# Archease and a nanobody: the interface, position by position

The nanobody covers a patch of archease built from the exposed side of a helix, the edge of a nearby strand, and a second strand with the loop that follows it. The patch is mixed in character, with aromatic rings and small apolar residues lying among acidic and basic ones. The target is archease from Nitrospirota, a member of a family best known for assisting the RNA ligase RtcB.

Everything here is computed, not measured: the structures are predicted, and the effect of each sequence change is inferred from how a structure prediction model judges the interface.

Target, archease: MEILDVSGDIGLRVTATTKEELFVKAACALFSLITDFETIEPLESREIALSADSSEDLMVAWLNELIYNFDVFGFLCKDVTINKLSQRHIKATVKGETFDEEKHKRGFLIKAATYHNLKLVCEPSFSSLEIILDI

Binder, the starting nanobody: QVQLQESGGGLVQPGGSLRLSCAASGLISSIYAMSWYRQAPGKERELVATTRSNAIEPQYADSVKGRFTISRDNAKNTVSLQMNSLKPEDTAVYYCNLYEFGRSGFEEYWGQGTQVTVSS

Modelled complex:
């Protein structure tokens, strides 16, 4: 995971060997910005099932759903199991816990994942993501 | 600026039904979520139901599952909450909430609320 400084926003660069791993690593990278990732314990599960019109739309929807779950429920994601992943569909089990001010530090306030400078590469043995997160 | 207007609240007997409606107006570009929250006297505001544009299924609070149904009309930017088998513990002010996907992230809007009272 690499963090890029982009004019008051945060750029994220993630690489993986598979597309599934890329979605998992992108989620972990997001929560490493939100809090100290090592303090998150996988105590409760949530199911996420999304559809979108393309893999790019799906990645943005994936990250924004995770941001929404944090904003609304305080859910910090730790472990991700991909149950189904296609160009247009993701089903995942996410494990984590509710944010606790006595346990978890506040990192960046991430407002959204955006399409700005979005680069998604999915090849048989190499996948990468560059995306800008609004703060 | 987005404006939200709730309607459909009122007084109903236990076991009855109500349908809440919320219409969004103003300059609306990309709605991420439309939701219903409620706040009973002396309690914190809680999520009742939410729809998200890319989520396959809506989410419900455990206390309302099987009794309440959220639905969304994207053409009219309207969200509704069908409330069946109402109980006294459902008495609250119900608020419409909208998350808009804007340039600076999610922008959140709240309605003024509509009173639902379940009493004999």
């Amino acid at each position: 995971m690499e963090i890029l400084d982009v004019s008051g926003d945060i750029g994220l660069r993630v690489t993986a060997t598979t597309k599934e791993e890329l979605f998992v690593k992108a989620a972990c990278a997001l929560f490493s910005l939100i809090t100290d990732f090592e303090t998150i314990e996988p105590l409760e599960s949530r199911e996420i099932a999304l559809s979108a019109d393309s893999s790019e739309d799906l990645m943005v929807a994936w990250l924004n759903e995770l941001i929404y779950n944090f904003d609304v429920f305080g859910f910090l994601c730790k472990d991700v199991t991909i149950n189904k992943l296609s160009q247009r569909h993701i089903k995942a089990t996410v494990k984590g816990e509710t944010f606790d001010e006595e346990k978890h530090k506040r990192g960046f306030l991430i407002k959204a994942a955006t399409y700005h400078n979005l680069k998604l590469v999915c090849e048989p043995s190499f996948s990468s993501l560059e995306i800008i997160l609004d703060i | 600026q987005v404006q939200l207007q709730e309607s459909g609240g009122g007084l109903v007997q236990p076991g009855g039904s109500l349908r809440l409606s919320c219409a969004a107006s103003g300059l609306i570009s990309s709605i991420y979520a439309m939701s219903w929250y409620r706040q009973a006297p002396g309690k914190e505001r809680e999520l009742v139901a939410t729809t998200r544009s890319n989520a396959i299924e809506p989410q419900y609070a455990d206390s309302v599952k099987g009794r309440f149904t959220i639905s969304r009309d994207n053409a009219k930017n309207t969200v509704s909450l069908q409330m069946n088998s109402l109980k006294p513990e459902d008495t609250a002010v119900y608020y419409c909430n909208l998350y808009e996907f804007g340039r600076s992230g999610f922008e959140e809007y709240w309605g003024q609320g509509t009173q639902v009272t379940v009493s004999s």

Residues are numbered sequentially along each chain as shown, not by an antibody scheme. On the target, the helix presents A61, N64, E65, Y68, D71, V72 and F73. The first strand offers A49, L50 and S51, and the second offers K111 and A112, leading into the loop at T114, Y115 and H116. D134 lies close by. In the starting nanobody, CDR1 and CDR2 cover the helix and the first strand, while CDR3 reaches from Y68 towards D134.

## The helix around E65 and Y68

The first design combines Y32W in CDR1 with F101P in CDR3. In the parent sequence, Y32 packs against target N64 and Y68 and hydrogen-bonds to E65, at both the backbone and the side chain of that glutamate. F101 rests on target A112. The predicted effect is strongly negative, and the model finds no placement it trusts, so there are no new contacts to read. Proline restricts the backbone and may disturb the CDR3 loop, but the two mutations cannot be separated. The parent sequence stays.

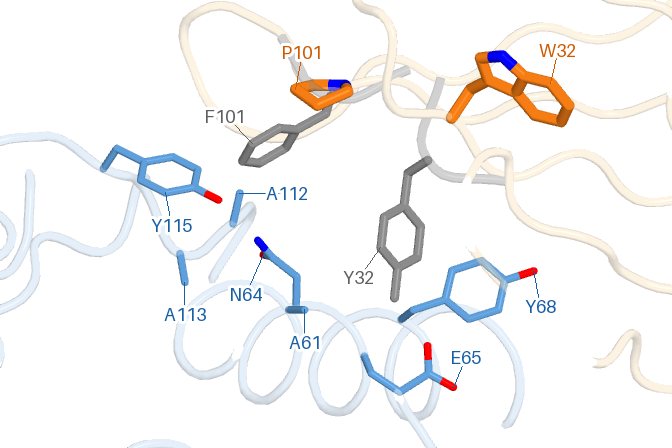
Y32W and F101P, laid onto the earlier design's pose, near target N64, E65, Y68 and A112; the old side chains are gray, the new ones orange and the target's residues blue. Throughout, dashed lines are the polar contacts of just the one model drawn; some don't hold up in repeat predictions, and the text doesn't count them.

The second design carries I56V in CDR2 and Y99Q in CDR3. I56 pairs backbone to backbone with target A49 and packs against A49 and L50; Y99 packs against Y68 and V72. This design comes out far behind in the prediction, and the parent sequence is kept. V56 holds the A49 pairing but loses L50, and Q99 keeps Y68 but loses V72. Small gains elsewhere, such as binder Q59 reaching target F73, do not compensate. Both new side chains offer less apolar surface, which may contribute.

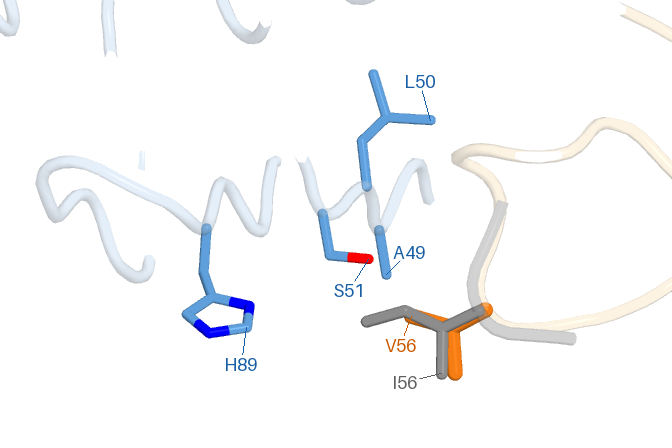
I56V beside target A49, L50, S51 and H89.

The third design pairs Y32N with R52Y in CDR2. Y32 has the helix contacts already described, while R52 forms a salt bridge with target E65 and packs against Y68. The pair is predicted to be highly deleterious, again without a reliable placement, and is dropped. Tyrosine has no positive charge to offer E65, a likely part of the cost, though Y32N may matter as much.

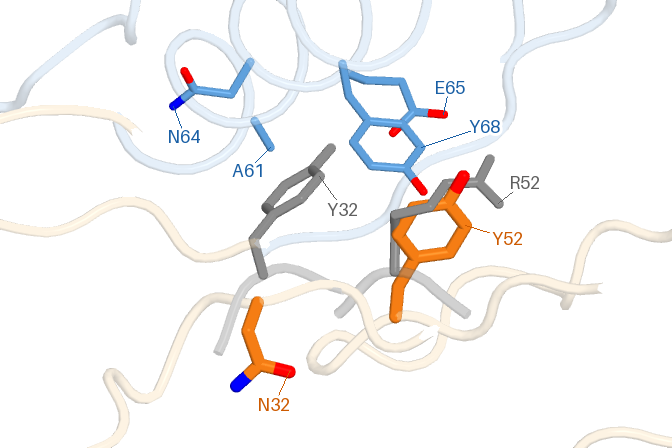
Y32N and R52Y, laid onto the earlier design's pose, near target A61, N64, E65 and Y68.

The fourth design is a single mutation, Y99G, at the residue that packs against target Y68 and V72. There is a large predicted loss, this time with only one change to account for it, and the parent sequence is unchanged. G99 makes no lasting contact with the target, and binder F106 also lets go of N64 and I67. Glycine has no side chain with which to cover Y68, which probably explains much of the drop.

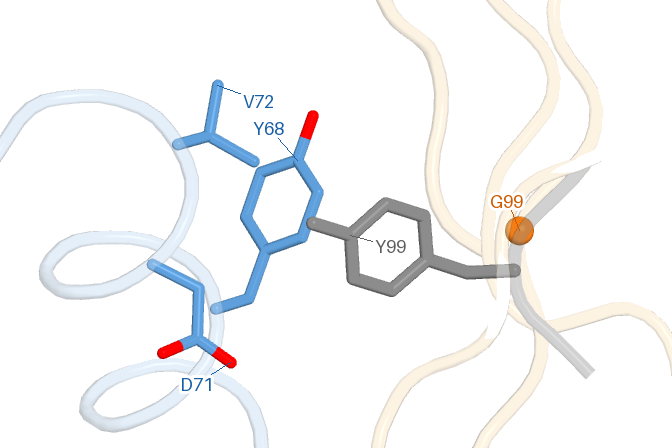
Y99G beside target Y68, D71 and V72.

## The strand from A49 to S51

The next design brings I56E together with S104D in CDR3. I56 lies along the target strand, paired with A49 and packed against A49 and L50; S104 only grazes K111 and D134. The predicted effect is positive, and both mutations are carried forward. E56 keeps every contact that I56 had, while D104 still brushes D134 but not K111. Elsewhere, binder S35 gains a hydrogen bond to Y68, and Q59 now packs against F73. The direct contacts of the two new residues do not explain the gain, and its source cannot be assigned to either one.

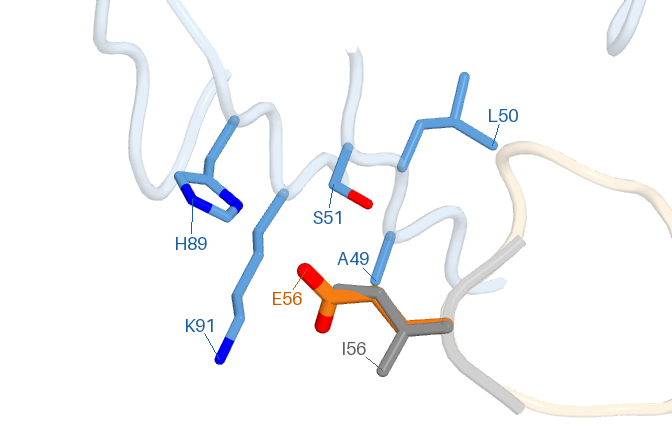
I56E beside target A49, L50, S51, H89 and K91.

From this new parent sequence, a design combines N54G with E56I and D104S, the last two restoring the starting residues. N54 pairs with target S51 backbone to backbone, adds a side-chain hydrogen bond to the S51 backbone, and packs against A61. E56 and D104 have the contacts just described. The design ranks far worse and is set aside. G54 keeps only the backbone pairing, I56 sits on A49 and L50 as before, and S35 loses its hydrogen bond to Y68. The missing asparagine side chain is a plausible contributor, but three changes share the result.

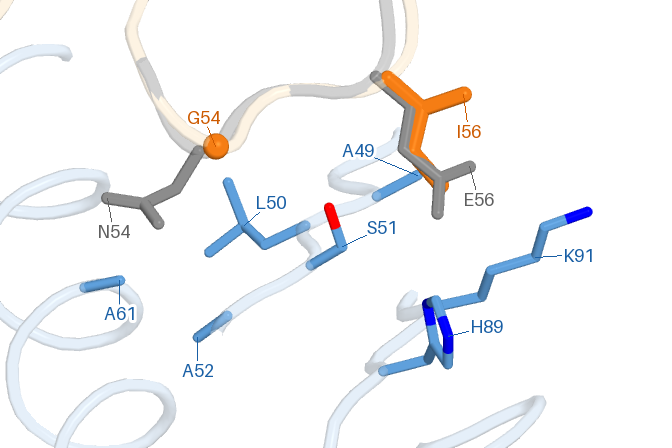
E56I and N54G beside target A49, L50, S51, A52, A61, H89 and K91.

## Across the helix, from E65 to D71

Another design joins Y32W, N54E and Y99N. In the current parent sequence, Y32 hydrogen-bonds to N64 and E65 and packs against N64 and Y68; N54 holds S51 and A61; Y99 packs against Y68. The combination falls far behind in the prediction, with no dependable placement, and none of it is kept. All three contact points change at once, so the contacts cannot show which mutation does the damage.

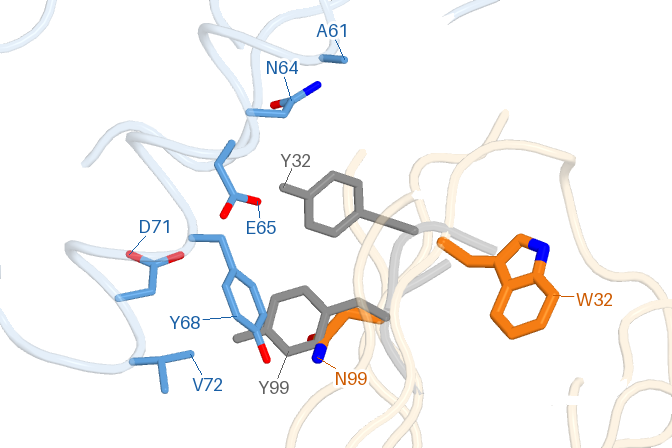
Y32W and Y99N, laid onto the earlier design's pose, near target A61, N64, E65, Y68, D71 and V72.

Y99N is then tried alone, replacing the tyrosine that packs against Y68. By itself it is predicted to be strongly deleterious, and the model loses a trustworthy placement here too. The parent sequence is unchanged. Asparagine is short and polar, so it probably covers the Y68 ring poorly. This one mutation is enough for a large predicted loss, though that does not clear Y32W or N54E.

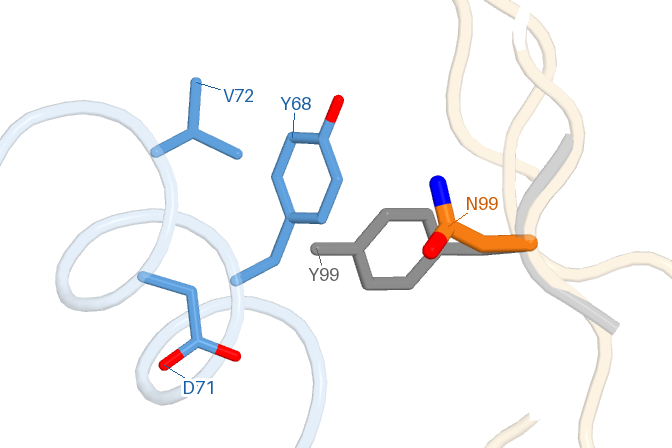
Y99N, laid onto the earlier design's pose, near target Y68, D71 and V72.

## CDR2 between the helix and the strand

R52I, E56I and G105I come together in the next design. R52 bridges to E65 and packs against Y68, E56 lies along A49 and L50, and G105 lightly touches A112 and D134. The predicted effect is sharply negative. No convincing placement emerges, and the parent sequence stands. Isoleucine cannot form a salt bridge with E65, which likely hurts, but the shares of the other two mutations are unknown.

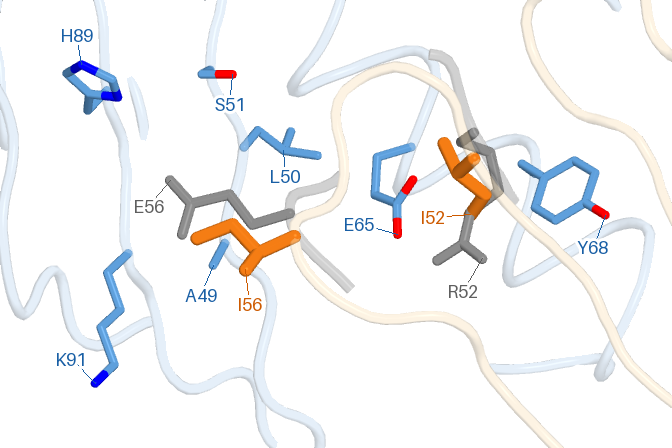
E56I and R52I near target A49, L50, S51, E65, Y68, H89 and K91.

The following design makes S35E, E56Q and R103K. S35 hydrogen-bonds to Y68, E56 follows the strand, and R103 makes slight contact with target H116. The design ranks much worse and is not adopted. E35 keeps the hydrogen bond and also packs against Y68. Q56 gains a hydrogen bond to S51 but loses L50, and K103 touches H116 as lightly as before. Binder A33 loses Y68, and Q59 loses F73. These contacts do not account for so large a drop.

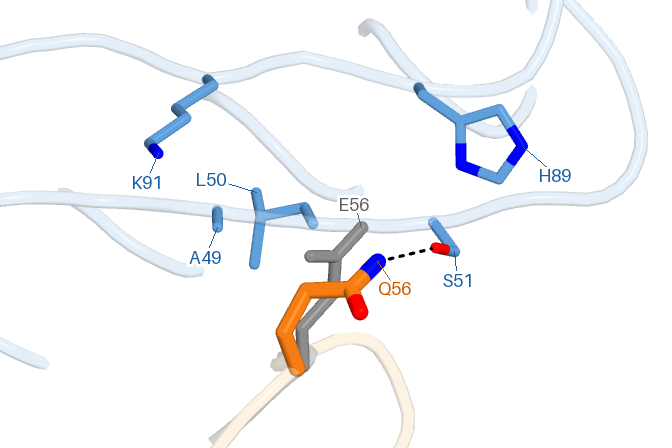
E56Q beside target A49, L50, S51, H89 and K91.

T50I, R52Y and E56W form another triple. T50 hydrogen-bonds to Y68, and R52 and E56 hold E65 and the strand as before. A large predicted loss follows, with no settled placement, and all three are discarded. Isoleucine's side chain cannot hydrogen-bond and tyrosine cannot replace arginine's charge, so lost polar contacts are a reasonable suspicion, with no way to divide the blame.

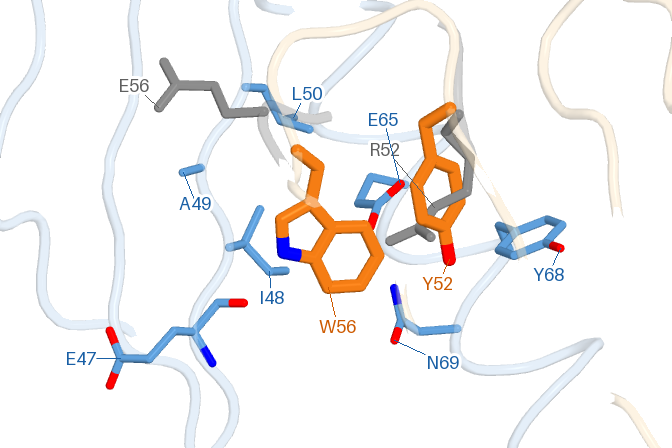
E56W and R52Y, laid onto the earlier design's pose, near target A49, L50, E65, Y68 and N69.

A further CDR2 pair is R52N with Q59H. R52 again supplies the salt bridge to E65, and Q59 packs against F73. The design is predicted to be far less favorable than its parent sequence, which is retained, and its placement is unreliable. Asparagine is shorter than arginine and uncharged, so losing the link to E65 is a likely factor, though Q59H is not tested apart.

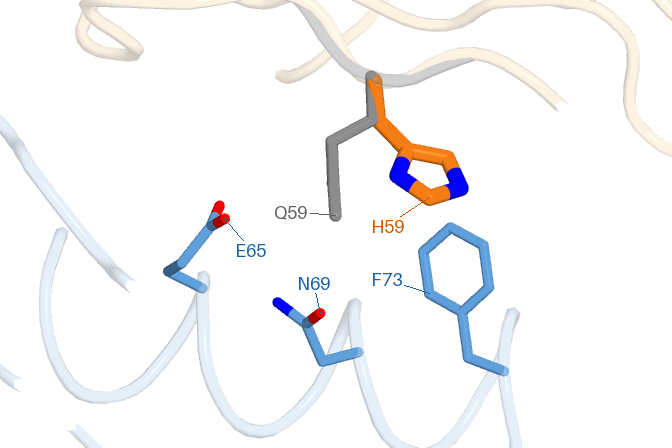
Q59H, laid onto the earlier design's pose, near target E65, N69 and F73.

## CDR3, from D71 to D134

The next design is a single mutation, Y99R, at the tyrosine that packs against Y68. It comes out ahead in the prediction and becomes the new parent sequence. R99 still packs against Y68 and adds a salt bridge with target D71. Opposite charges meeting at D71 offer a simple likely reason.

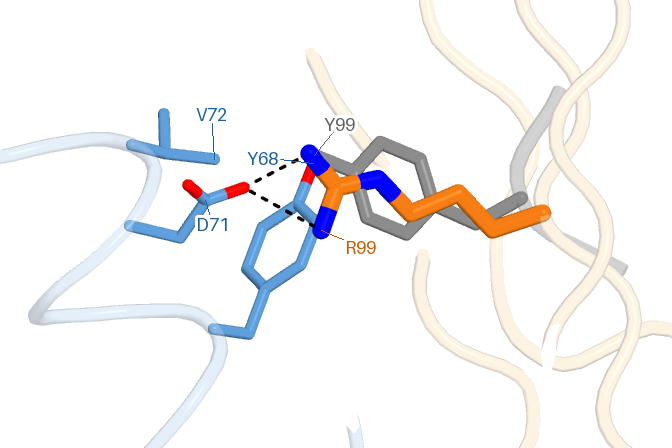
Y99R beside target Y68, D71 and V72.

Further along CDR3, a design combines F101I, G105K and F106Q. All three parent residues make only glancing contact: F101 with N64 and A112, G105 with D134, and F106 with K111, A112 and D134. The triple is predicted to be beneficial, and all of it is carried forward. I101 now packs against N64 and A112. Q106 packs against K111, and its backbone hydrogen-bonds to D134. K105 still only skims the target, at T114 and D134. Nearby, the R103 backbone pairs with Y115 and H116, and D104 packs against H116. The loop as a whole seems better engaged, but no single mutation can claim the gain.

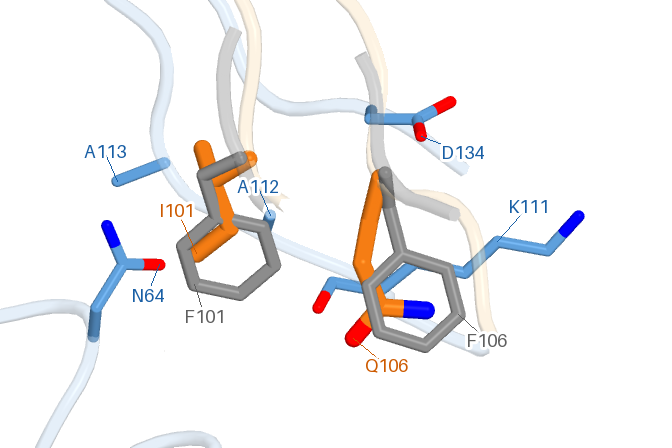
F101I and F106Q beside target N64, K111, A112, A113 and D134.

A design with N54G, R99Y and Q106F follows. N54 holds S51 and A61, R99 holds Y68 and D71, and Q106 holds K111 and D134. It ranks worse, though not drastically, and the parent sequence is kept. G54 retains only its backbone pairing with S51. Y99 still packs against Y68 but has a hydrogen bond to D71 in place of the salt bridge. F106 adds A112 while keeping K111 and the backbone bond to D134. The loss of charge pairing at D71 may play a part.

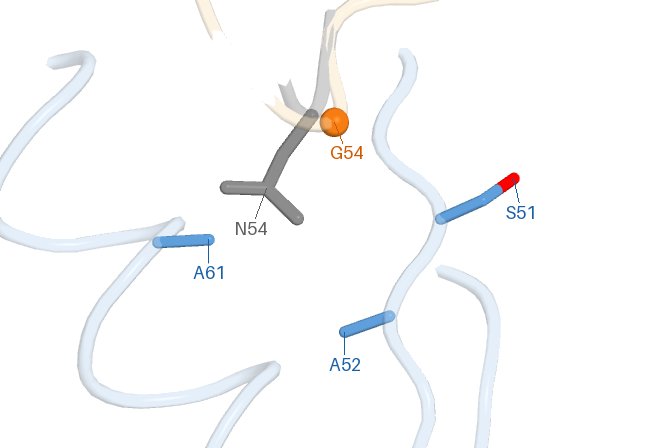
N54G beside target S51, A52 and A61.

The same CDR3 changes, R99Y and Q106F, are also tried without N54G, replacing the residues that hold D71 and K111. The predicted effect is again negative, so neither is adopted. The new contacts match those of the previous design at both positions. N54G is therefore not needed for a predicted loss. Losing arginine's charge opposite D71 remains the simplest inference, while the part played by F106 stays open.

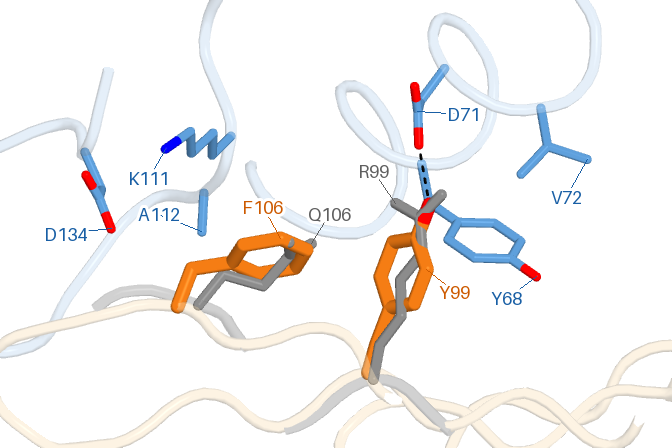
Q106F and R99Y near target Y68, D71, V72, K111, A112 and D134.

The overall best is thus the parent sequence that holds I56E, S104D, Y99R, F101I, G105K and F106Q. It is predicted to be far better than the starting nanobody.

Final design: QVQLQESGGGLVQPGGSLRLSCAASGLISSIYAMSWYRQAPGKERELVATTRSNAEEPQYADSVKGRFTISRDNAKNTVSLQMNSLKPEDTAVYYCNLREIGRDKQEEYWGQGTQVTVSS

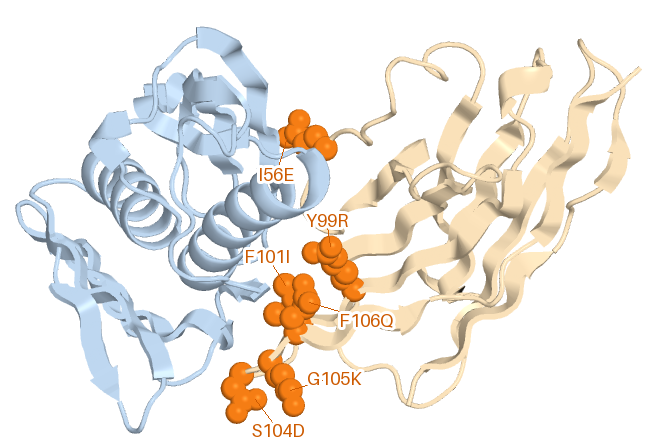
The whole final complex, with the target in pale blue, the binder in pale orange, and the side chains that differ from the start as orange spheres.

## What this surface wants from a binder

The helix carries much of the modelled interface, with Y68 at its center. Position 99 gives the clearest lesson because several changes there stand alone. The predictions favor a side chain that covers Y68 and also answers the negative charge of D71. Arginine does both; glycine and asparagine each bring a large predicted loss.

At position 52, the predictions favor keeping arginine opposite E65. Tyrosine, isoleucine and asparagine all appear in much worse designs, though always with other mutations. Y32 also merits caution: it both packs and hydrogen-bonds on the helix, and neither tryptophan nor asparagine appears in a design that is carried forward, but neither is tested alone.

Along the strand, N54 is best kept for its side-chain contacts with S51 and A61, with the same reservation about combined changes. Position 56 tolerates a charged glutamate while keeping its backbone pairing with A49. Glutamate is favored there only as part of a pair with D104, and the contacts do not say why.

At the far end of CDR3, the predictions favor the set of I101, K105 and Q106: a compact apolar residue near A112, and a polar one beside K111 whose backbone reaches D134. These residues are supported as a group, not one by one. The main things to avoid are short side chains over Y68 and, more tentatively, the loss of positive charge facing E65 and D71.